Engineer: The target is a putative bacterial pterin-4-alpha-carbinolamine dehydratase: MPETLNPQQFNDLDNWDVDEKGQKISRSFKFKDFKEAWAFMSKCADYAEKMDHHPEWSNVYNKVEVTLTTHDAGGLTQKDLHLAQAMNSFSG

The starting design is a 74-residue minibinder: MSEAEKEFEEHLRLAVDLVKKMAGVSELDVVRNEDGSVDIVDPNEEKNEKYEIEARLSRDKDGNPVFVLKIRDK

In silico complex, binder last:
Amino acid sequence: MPETLNPQQFNDLDNWDVDEKGQKISRSFKFKDFKEAWAFMSKCADYAEKMDHHPEWSNVYNKVEVTLTTHDAGGLTQKDLHLAQAMNSFSG
Amino acid sequence: MSEAEKEFEEHLRLAVDLVKKMAGVSELDVVRNEDGSVDIVDPNEEKNEKYEIEARLSRDKDGNPVFVLKIRDK
Repeated sequence: MPETLNPQQFNDLDNWDVDEKGQKISRSFKFKDFKEAWAFMSKCADYAEKMDHHPEWSNVYNKVEVTLTTHDAGGLTQKDLHLAQAMNSFSG
Repeated sequence: MSEAEKEFEEHLRLAVDLVKKMAGVSELDVVRNEDGSVDIVDPNEEKNEKYEIEARLSRDKDGNPVFVLKIRDK
């Protein structure tokens, strides 16, 4: 069973919100247009597939809404942190 | 076909490709609903022991395509 992380371990993670139970993190990404938003999602998808960890996300035009959690752990794990860091890196 | 319909269908094509990549599946079906939304479904979902897929393309109140994807471990 992967170990859950506490909210303090996400303190240095820029621009992500931790939910009140400390079980999910979320961020909204905004891009120039749909092409840039989709390119971002494609880069994230490649990374997520390689680490076998999947975001819950949506896209409307130039916006991407992301929520990360580890369902089988019932909270946040190292995979959530690493994927969030990668997404920040891909966004600019 | 209107420009809005062309945009929706192109978005749908892109969405199907992304779901195939993320779920590691080669085959997906498109189910068109009466409200104009589209569900992207794995026709072999019962045999898929690894993932549960929820994928939908719809429109918001302004007519913009809205894509939602959730993949969860079974």

How does it sit?

Analyst: The binder's first helix lies against target Phe34, Trp38 and Ala45, with Lys21 forming a salt bridge to target Asp46. Its fourth strand pairs with a target strand through backbone hydrogen bonds, binder Phe67 to Asn59 and binder Leu69 to Trp57. All structures here are predicted, and every change in binding is a computational model's assessment of them, not a measurement.

Engineer: What does H11N do in the binder's helix?

Analyst: Predicted affinity is much lower. Asparagine still touches target Phe34 but loses histidine's hydrogen bond to Asn59, and binder Leu14 leaves Phe34. The smaller side chain may cover that ring poorly.

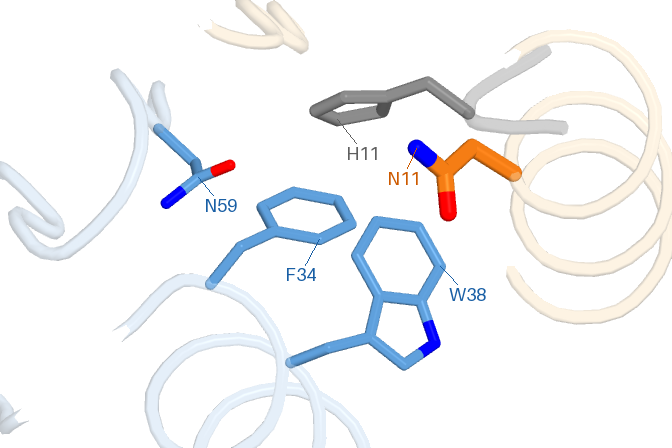
H11N beside target Phe34, Trp38 and Asn59, with the old side chain gray, the new one orange and the target blue. Here and below, any dashes link polar atoms that lie close in one sampled model; the text goes by what most predictions agree on, which may be fewer bonds.

Engineer: And P65I, in the fourth strand?

Analyst: Predicted binding is improved, making this the running best. Both residues only graze target Asn59, Val60 and Tyr61, while binder Asn64 gains contact with Val60. Proline restricts the backbone, so removing it may help the strand settle.

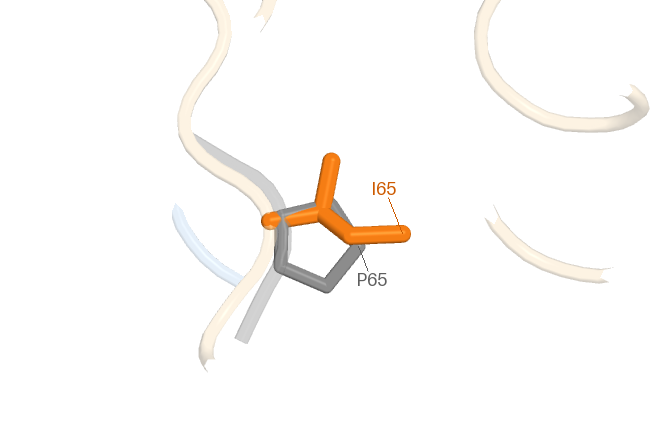
P65I, with no target residue near enough to draw.

Engineer: What about K21R, L69V and D73F together?

Analyst: The calculation disfavors them. Arg21 keeps the salt bridge to target Asp46 but trades packing on Ala45 and Asp46 for Ser42. Val69 retains the contacts with target Trp57, and Phe73 swaps a like-charge approach to target Asp72 for packing on Asp52. No single mutation can be blamed.

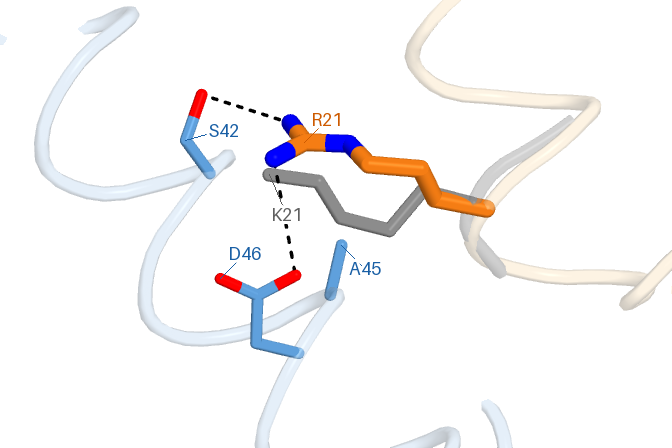
K21R with target Ser42, Ala45 and Asp46.

Engineer: Does K70A matter?

Analyst: Predicted binding is unchanged. Alanine touches target Glu56 as lysine does, so the long charged side chain seems to add little.

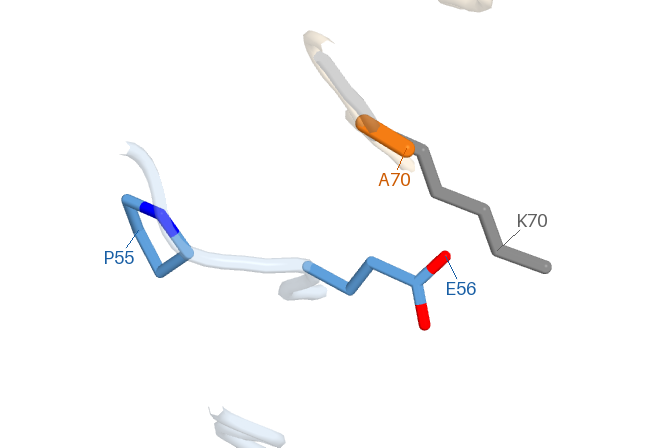
K70A with target Pro55 and Glu56.

Engineer: How does V68R fare?

Analyst: It is predicted to be tolerated, without gain. Valine only brushes target Trp57 and Ser58, whereas arginine rests against Ser58. Without a new best, the design still carries only P65I.

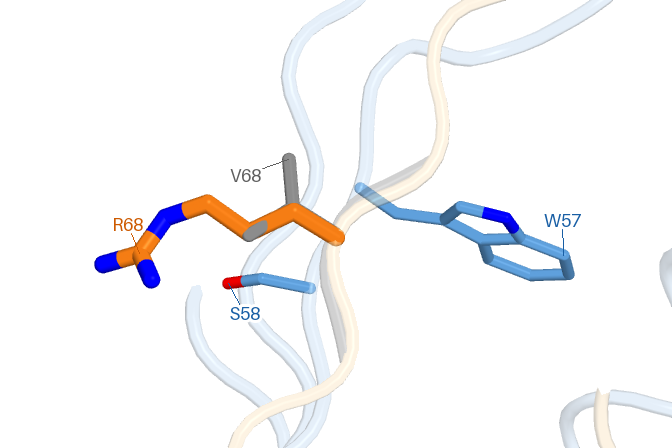
V68R with target Trp57 and Ser58.

Engineer: Suppose Y51N, F67W and R72H are combined?

Analyst: That is predicted to be very damaging. Asn51 loses tyrosine's hydrogen bond to target Asp52 and most of its contact with His54. Trp67 keeps the strand pairing but leaves target Trp38. His72 gives up arginine's salt bridge to target Glu56 and its packing on His71. Any of these losses could contribute.

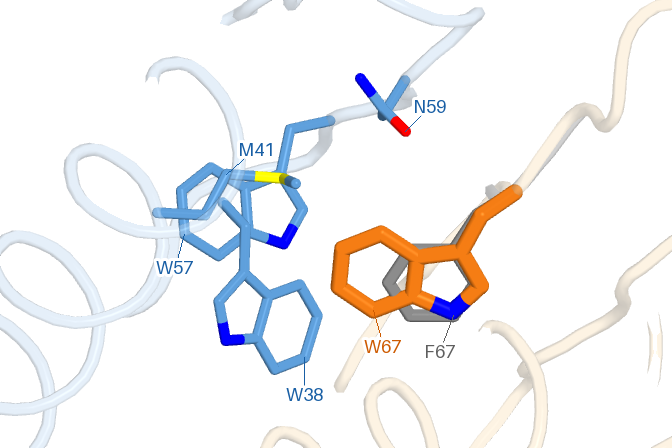
F67W with target Trp38, Met41, Trp57 and Asn59.

Engineer: What happens with H11R?

Analyst: Predicted affinity is higher, and Arg11 joins Ile65 in the running best. Both histidine and arginine lie against target Phe34, here without a hydrogen bond to Asn59, so the contacts don't explain the gain. Arginine's length and flat, charged tip may suit an aromatic ring, which would also fit asparagine's poor showing.

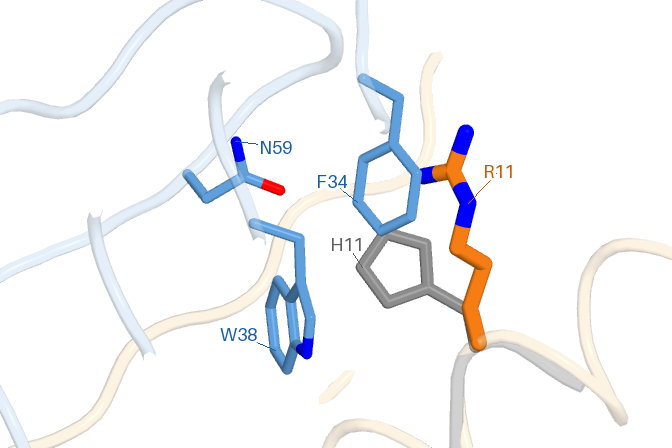
H11R with target Phe34, Trp38 and Asn59.

Engineer: And R11V with M22S and I65D?

Analyst: Predicted binding is sharply reduced. Ser22 keeps the backbone hydrogen bond to target His54 but loses methionine's packing on Ala45, His54, Pro55 and Trp57, and binder Leu18 leaves Ala45. Val11 still touches target Phe34, and Asp65 remains peripheral. Lost nonpolar packing is a plausible cause, though the trial doesn't isolate it.

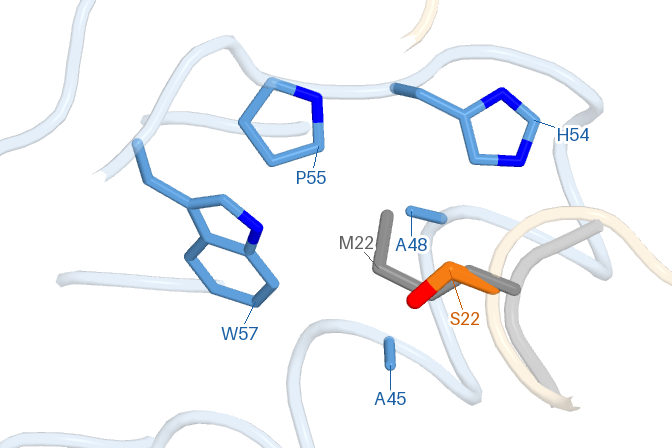
M22S with target Ala45, Ala48, His54, Pro55 and Trp57.

Engineer: What does V68R do now that Arg11 is present?

Analyst: Predicted affinity again stays about level. Arginine reaches target Ser58 more fully than valine, apparently to no benefit, and Val68 stays.

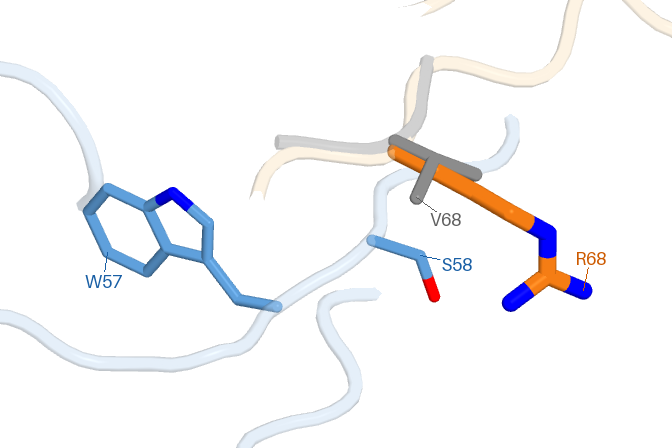
V68R beside target Trp57 and Ser58.

Engineer: And K70A on this background?

Analyst: The calculation is indifferent to it. Contact with target Glu56 persists, and binder Arg11 picks up a hydrogen bond to target Asn59 with no net gain. Lys70 stays.

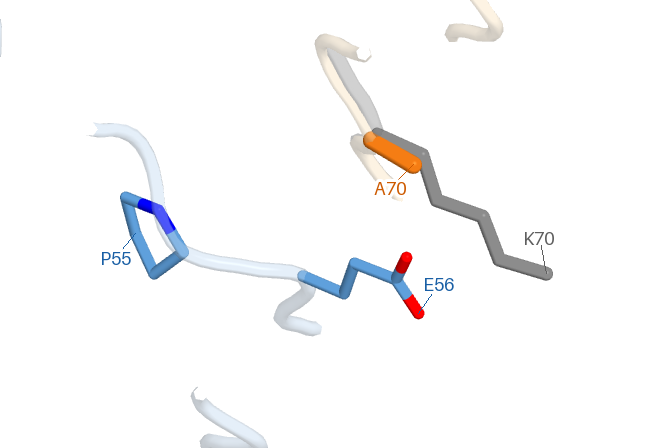
K70A beside target Pro55 and Glu56.

Engineer: What comes of A15F, L18M and L69Q together?

Analyst: They are favored by the calculation, and all three enter the running best. Where Ala15 scarcely reaches target Trp38, phenylalanine meets Phe34, Trp38, Met41 and Asn59. Met18 keeps leucine's contacts with target Trp38, Met41 and Ala45 and adds Trp57. Gln69 preserves the pairing and packing with target Trp57, adding hydrogen bonds to that residue and to the backbone of Pro55.

Some packing is lost: binder Lys21 on Ala45, Met22 on Pro55 and Phe67 on Trp38. Fuller coverage of the nonpolar face and the new hydrogen bonds could both help, but the credit belongs to the set.

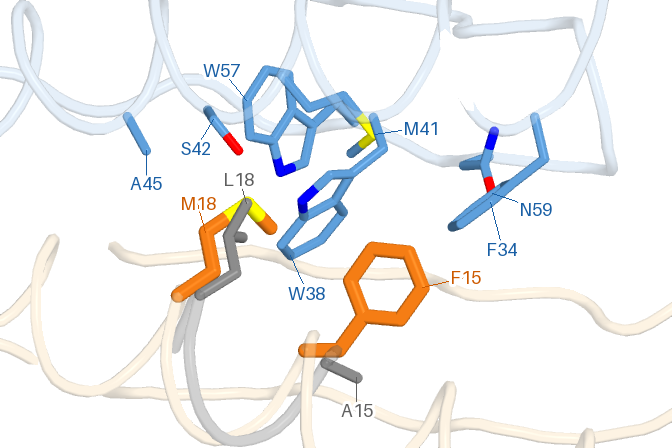
L18M and A15F with target Phe34, Trp38, Met41, Ser42, Ala45, Trp57 and Asn59.

Engineer: How about F67L?

Analyst: Predicted binding is essentially unchanged. Leucine keeps the backbone bond to target Asn59 and touches Trp38 instead of Met41. Binder Phe15 loses Phe34, Trp38 and Met41, while Met18 gains Ser42 and Met22 regains Pro55. This patch seems to allow more than one packing arrangement.

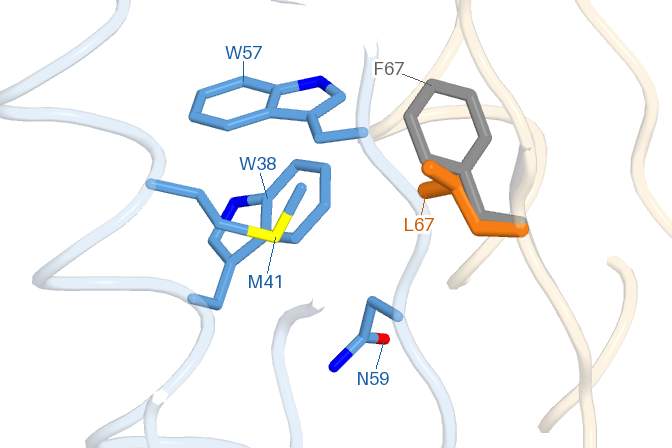
F67L with target Trp38, Met41, Trp57 and Asn59.

Engineer: What does L14W do?

Analyst: It is predicted to be tolerated. Tryptophan lies against target Phe34 and Trp38 just as leucine does, so the extra bulk finds no new partner.

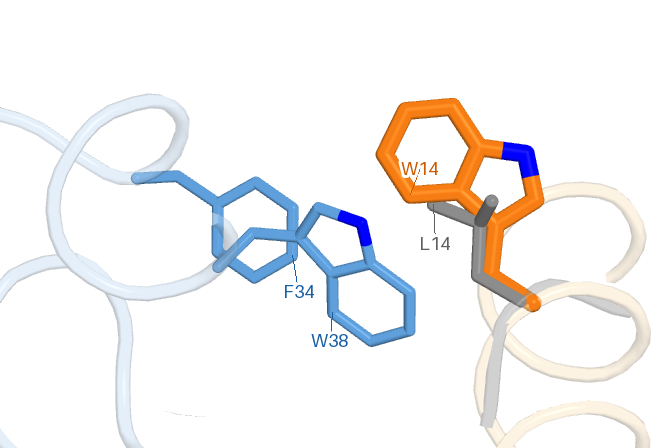
L14W with target Phe34 and Trp38.

Engineer: And E34P, in a binder loop?

Analyst: Predicted affinity is about the same, which fits a position where neither residue makes lasting contact with the target.

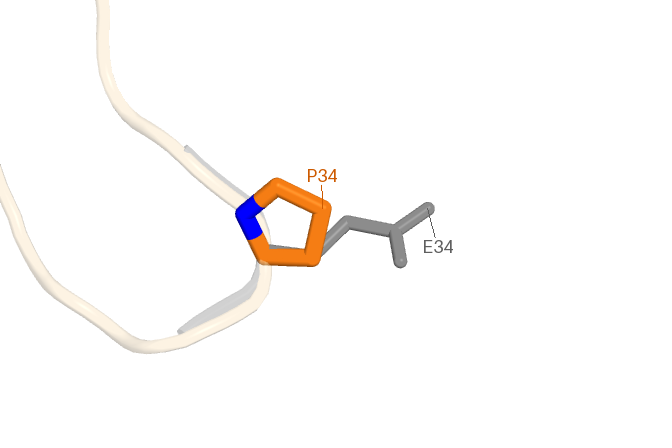
E34P, with no target residue near enough to draw.

Engineer: What about I71L?

Analyst: Predicted binding is reduced. Both residues sit against target His54, so the contacts offer no explanation. Isoleucine branches close to the backbone, a shape that generally suits strands, and that may matter here.

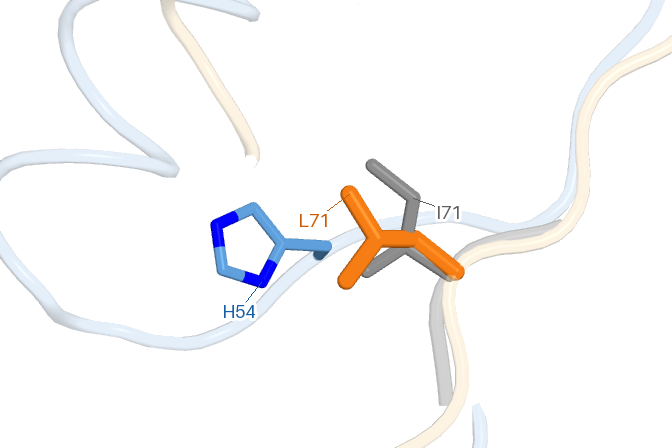
I71L with target His54.

Engineer: How does M18F compare?

Analyst: The calculation has no clear preference. Phenylalanine reaches target Trp38, Met41, Ala45 and Trp57, like methionine. Binder Phe15 loses Met41 and Asn59, perhaps because the rings compete for room, and binder Asp73 approaches the like charge of target Asp52.

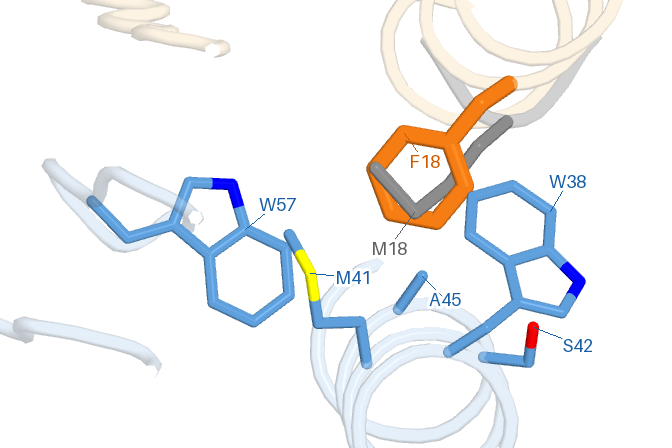
M18F with target Trp38, Met41, Ser42, Ala45 and Trp57.

Engineer: And I65S?

Analyst: It leaves predicted binding unchanged. Serine, like isoleucine, only skims target Asn59, Val60 and Tyr61. That suggests the earlier gain came from removing proline more than from adding a hydrophobic group.

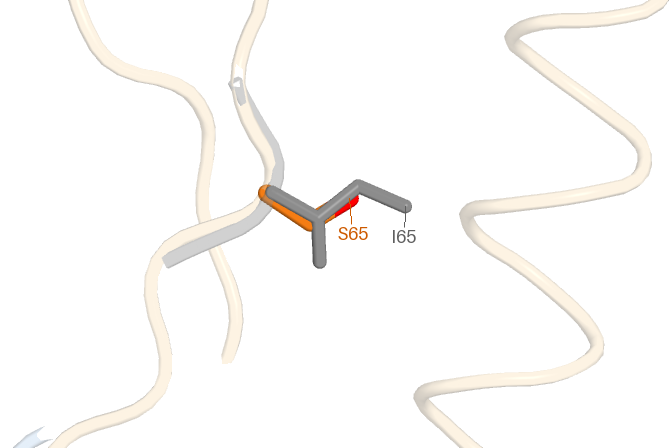
I65S, with no target residue near enough to draw.

Engineer: What about R11I, F67T and R72N together?

Analyst: Predicted affinity is lower. Ile11 still touches target Phe34, and Thr67 keeps the strand pairing while shifting from Met41 to Trp38. Asn72 loses the salt bridge to target Glu56 and hardly reaches His71. Binder Phe15 also loses packing, but similar losses are tolerated with F67L. That casts some suspicion on the two arginine replacements, without settling the cause.

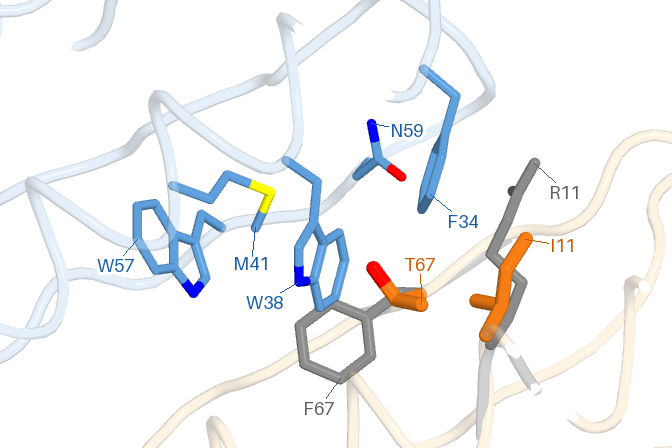
F67T and R11I with target Phe34, Trp38, Met41, Trp57 and Asn59.

Engineer: And K21F with I65V and V66I?

Analyst: The combination is predicted to be tolerated, with no advantage. Phe21 extends lysine's contact with target Asp46 to Ala45 and Glu49, and binder Met22 regains Pro55. Val65 stays marginal, and Ile66 meets target Val60 as valine does. Broader contact alone doesn't ensure higher predicted affinity.

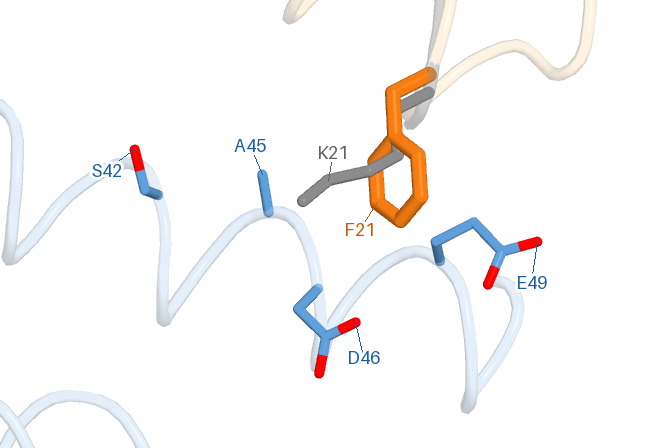
K21F with target Ser42, Ala45, Asp46 and Glu49.

Engineer: Which design is best overall?

Analyst: The one carrying H11R, A15F, L18M, P65I and L69Q. Its predicted binding is greatly improved over the start, and its interface is modelled with confidence.

Its sequence is: MSEAEKEFEERLRLFVDMVKKMAGVSELDVVRNEDGSVDIVDPNEEKNEKYEIEARLSRDKDGNIVFVQKIRDK

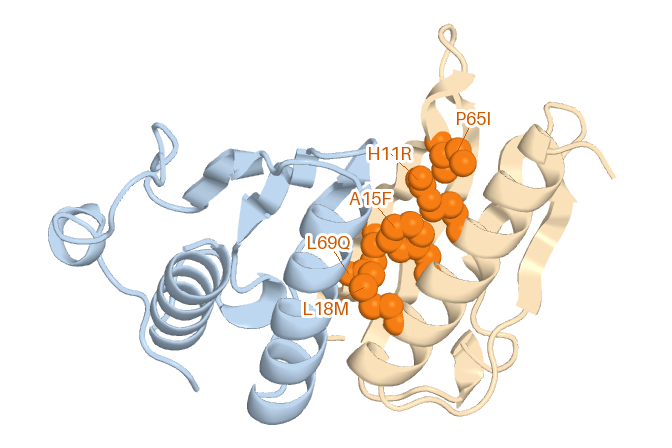
The final complex, with the target pale blue, the binder pale orange and side chains that differ from the start as orange spheres.

Engineer: So what does this target want from a binder?

Analyst: The predictions favor a helix that covers the target's nonpolar face, Phe34, Trp38, Met41, Ala45 and Trp57, with sizeable hydrophobic side chains at binder positions 14, 15, 18 and 22. Extra aromatic bulk at 14 or 18 adds nothing. At 11, beside target Phe34, they prefer arginine to histidine, and histidine to asparagine.

They also favor a strand paired to target Asn59 and Trp57 through binder positions 67 and 69, with phenylalanine or leucine at 67 and isoleucine at 71 against target His54. Gln69 adds hydrogen bonds, though its benefit, like that of Phe15 and Met18, is seen only in combination. Binder positions 34, 68 and 70 accept the substitutions tried.

The calculation argues against Asn11, Pro65 and Leu71. Shortening Met22, Tyr51 or Arg72 also looks risky, although that evidence comes only from combined mutations. The predictions favor designs that keep their contacts around target Asp52, His54 and Glu56.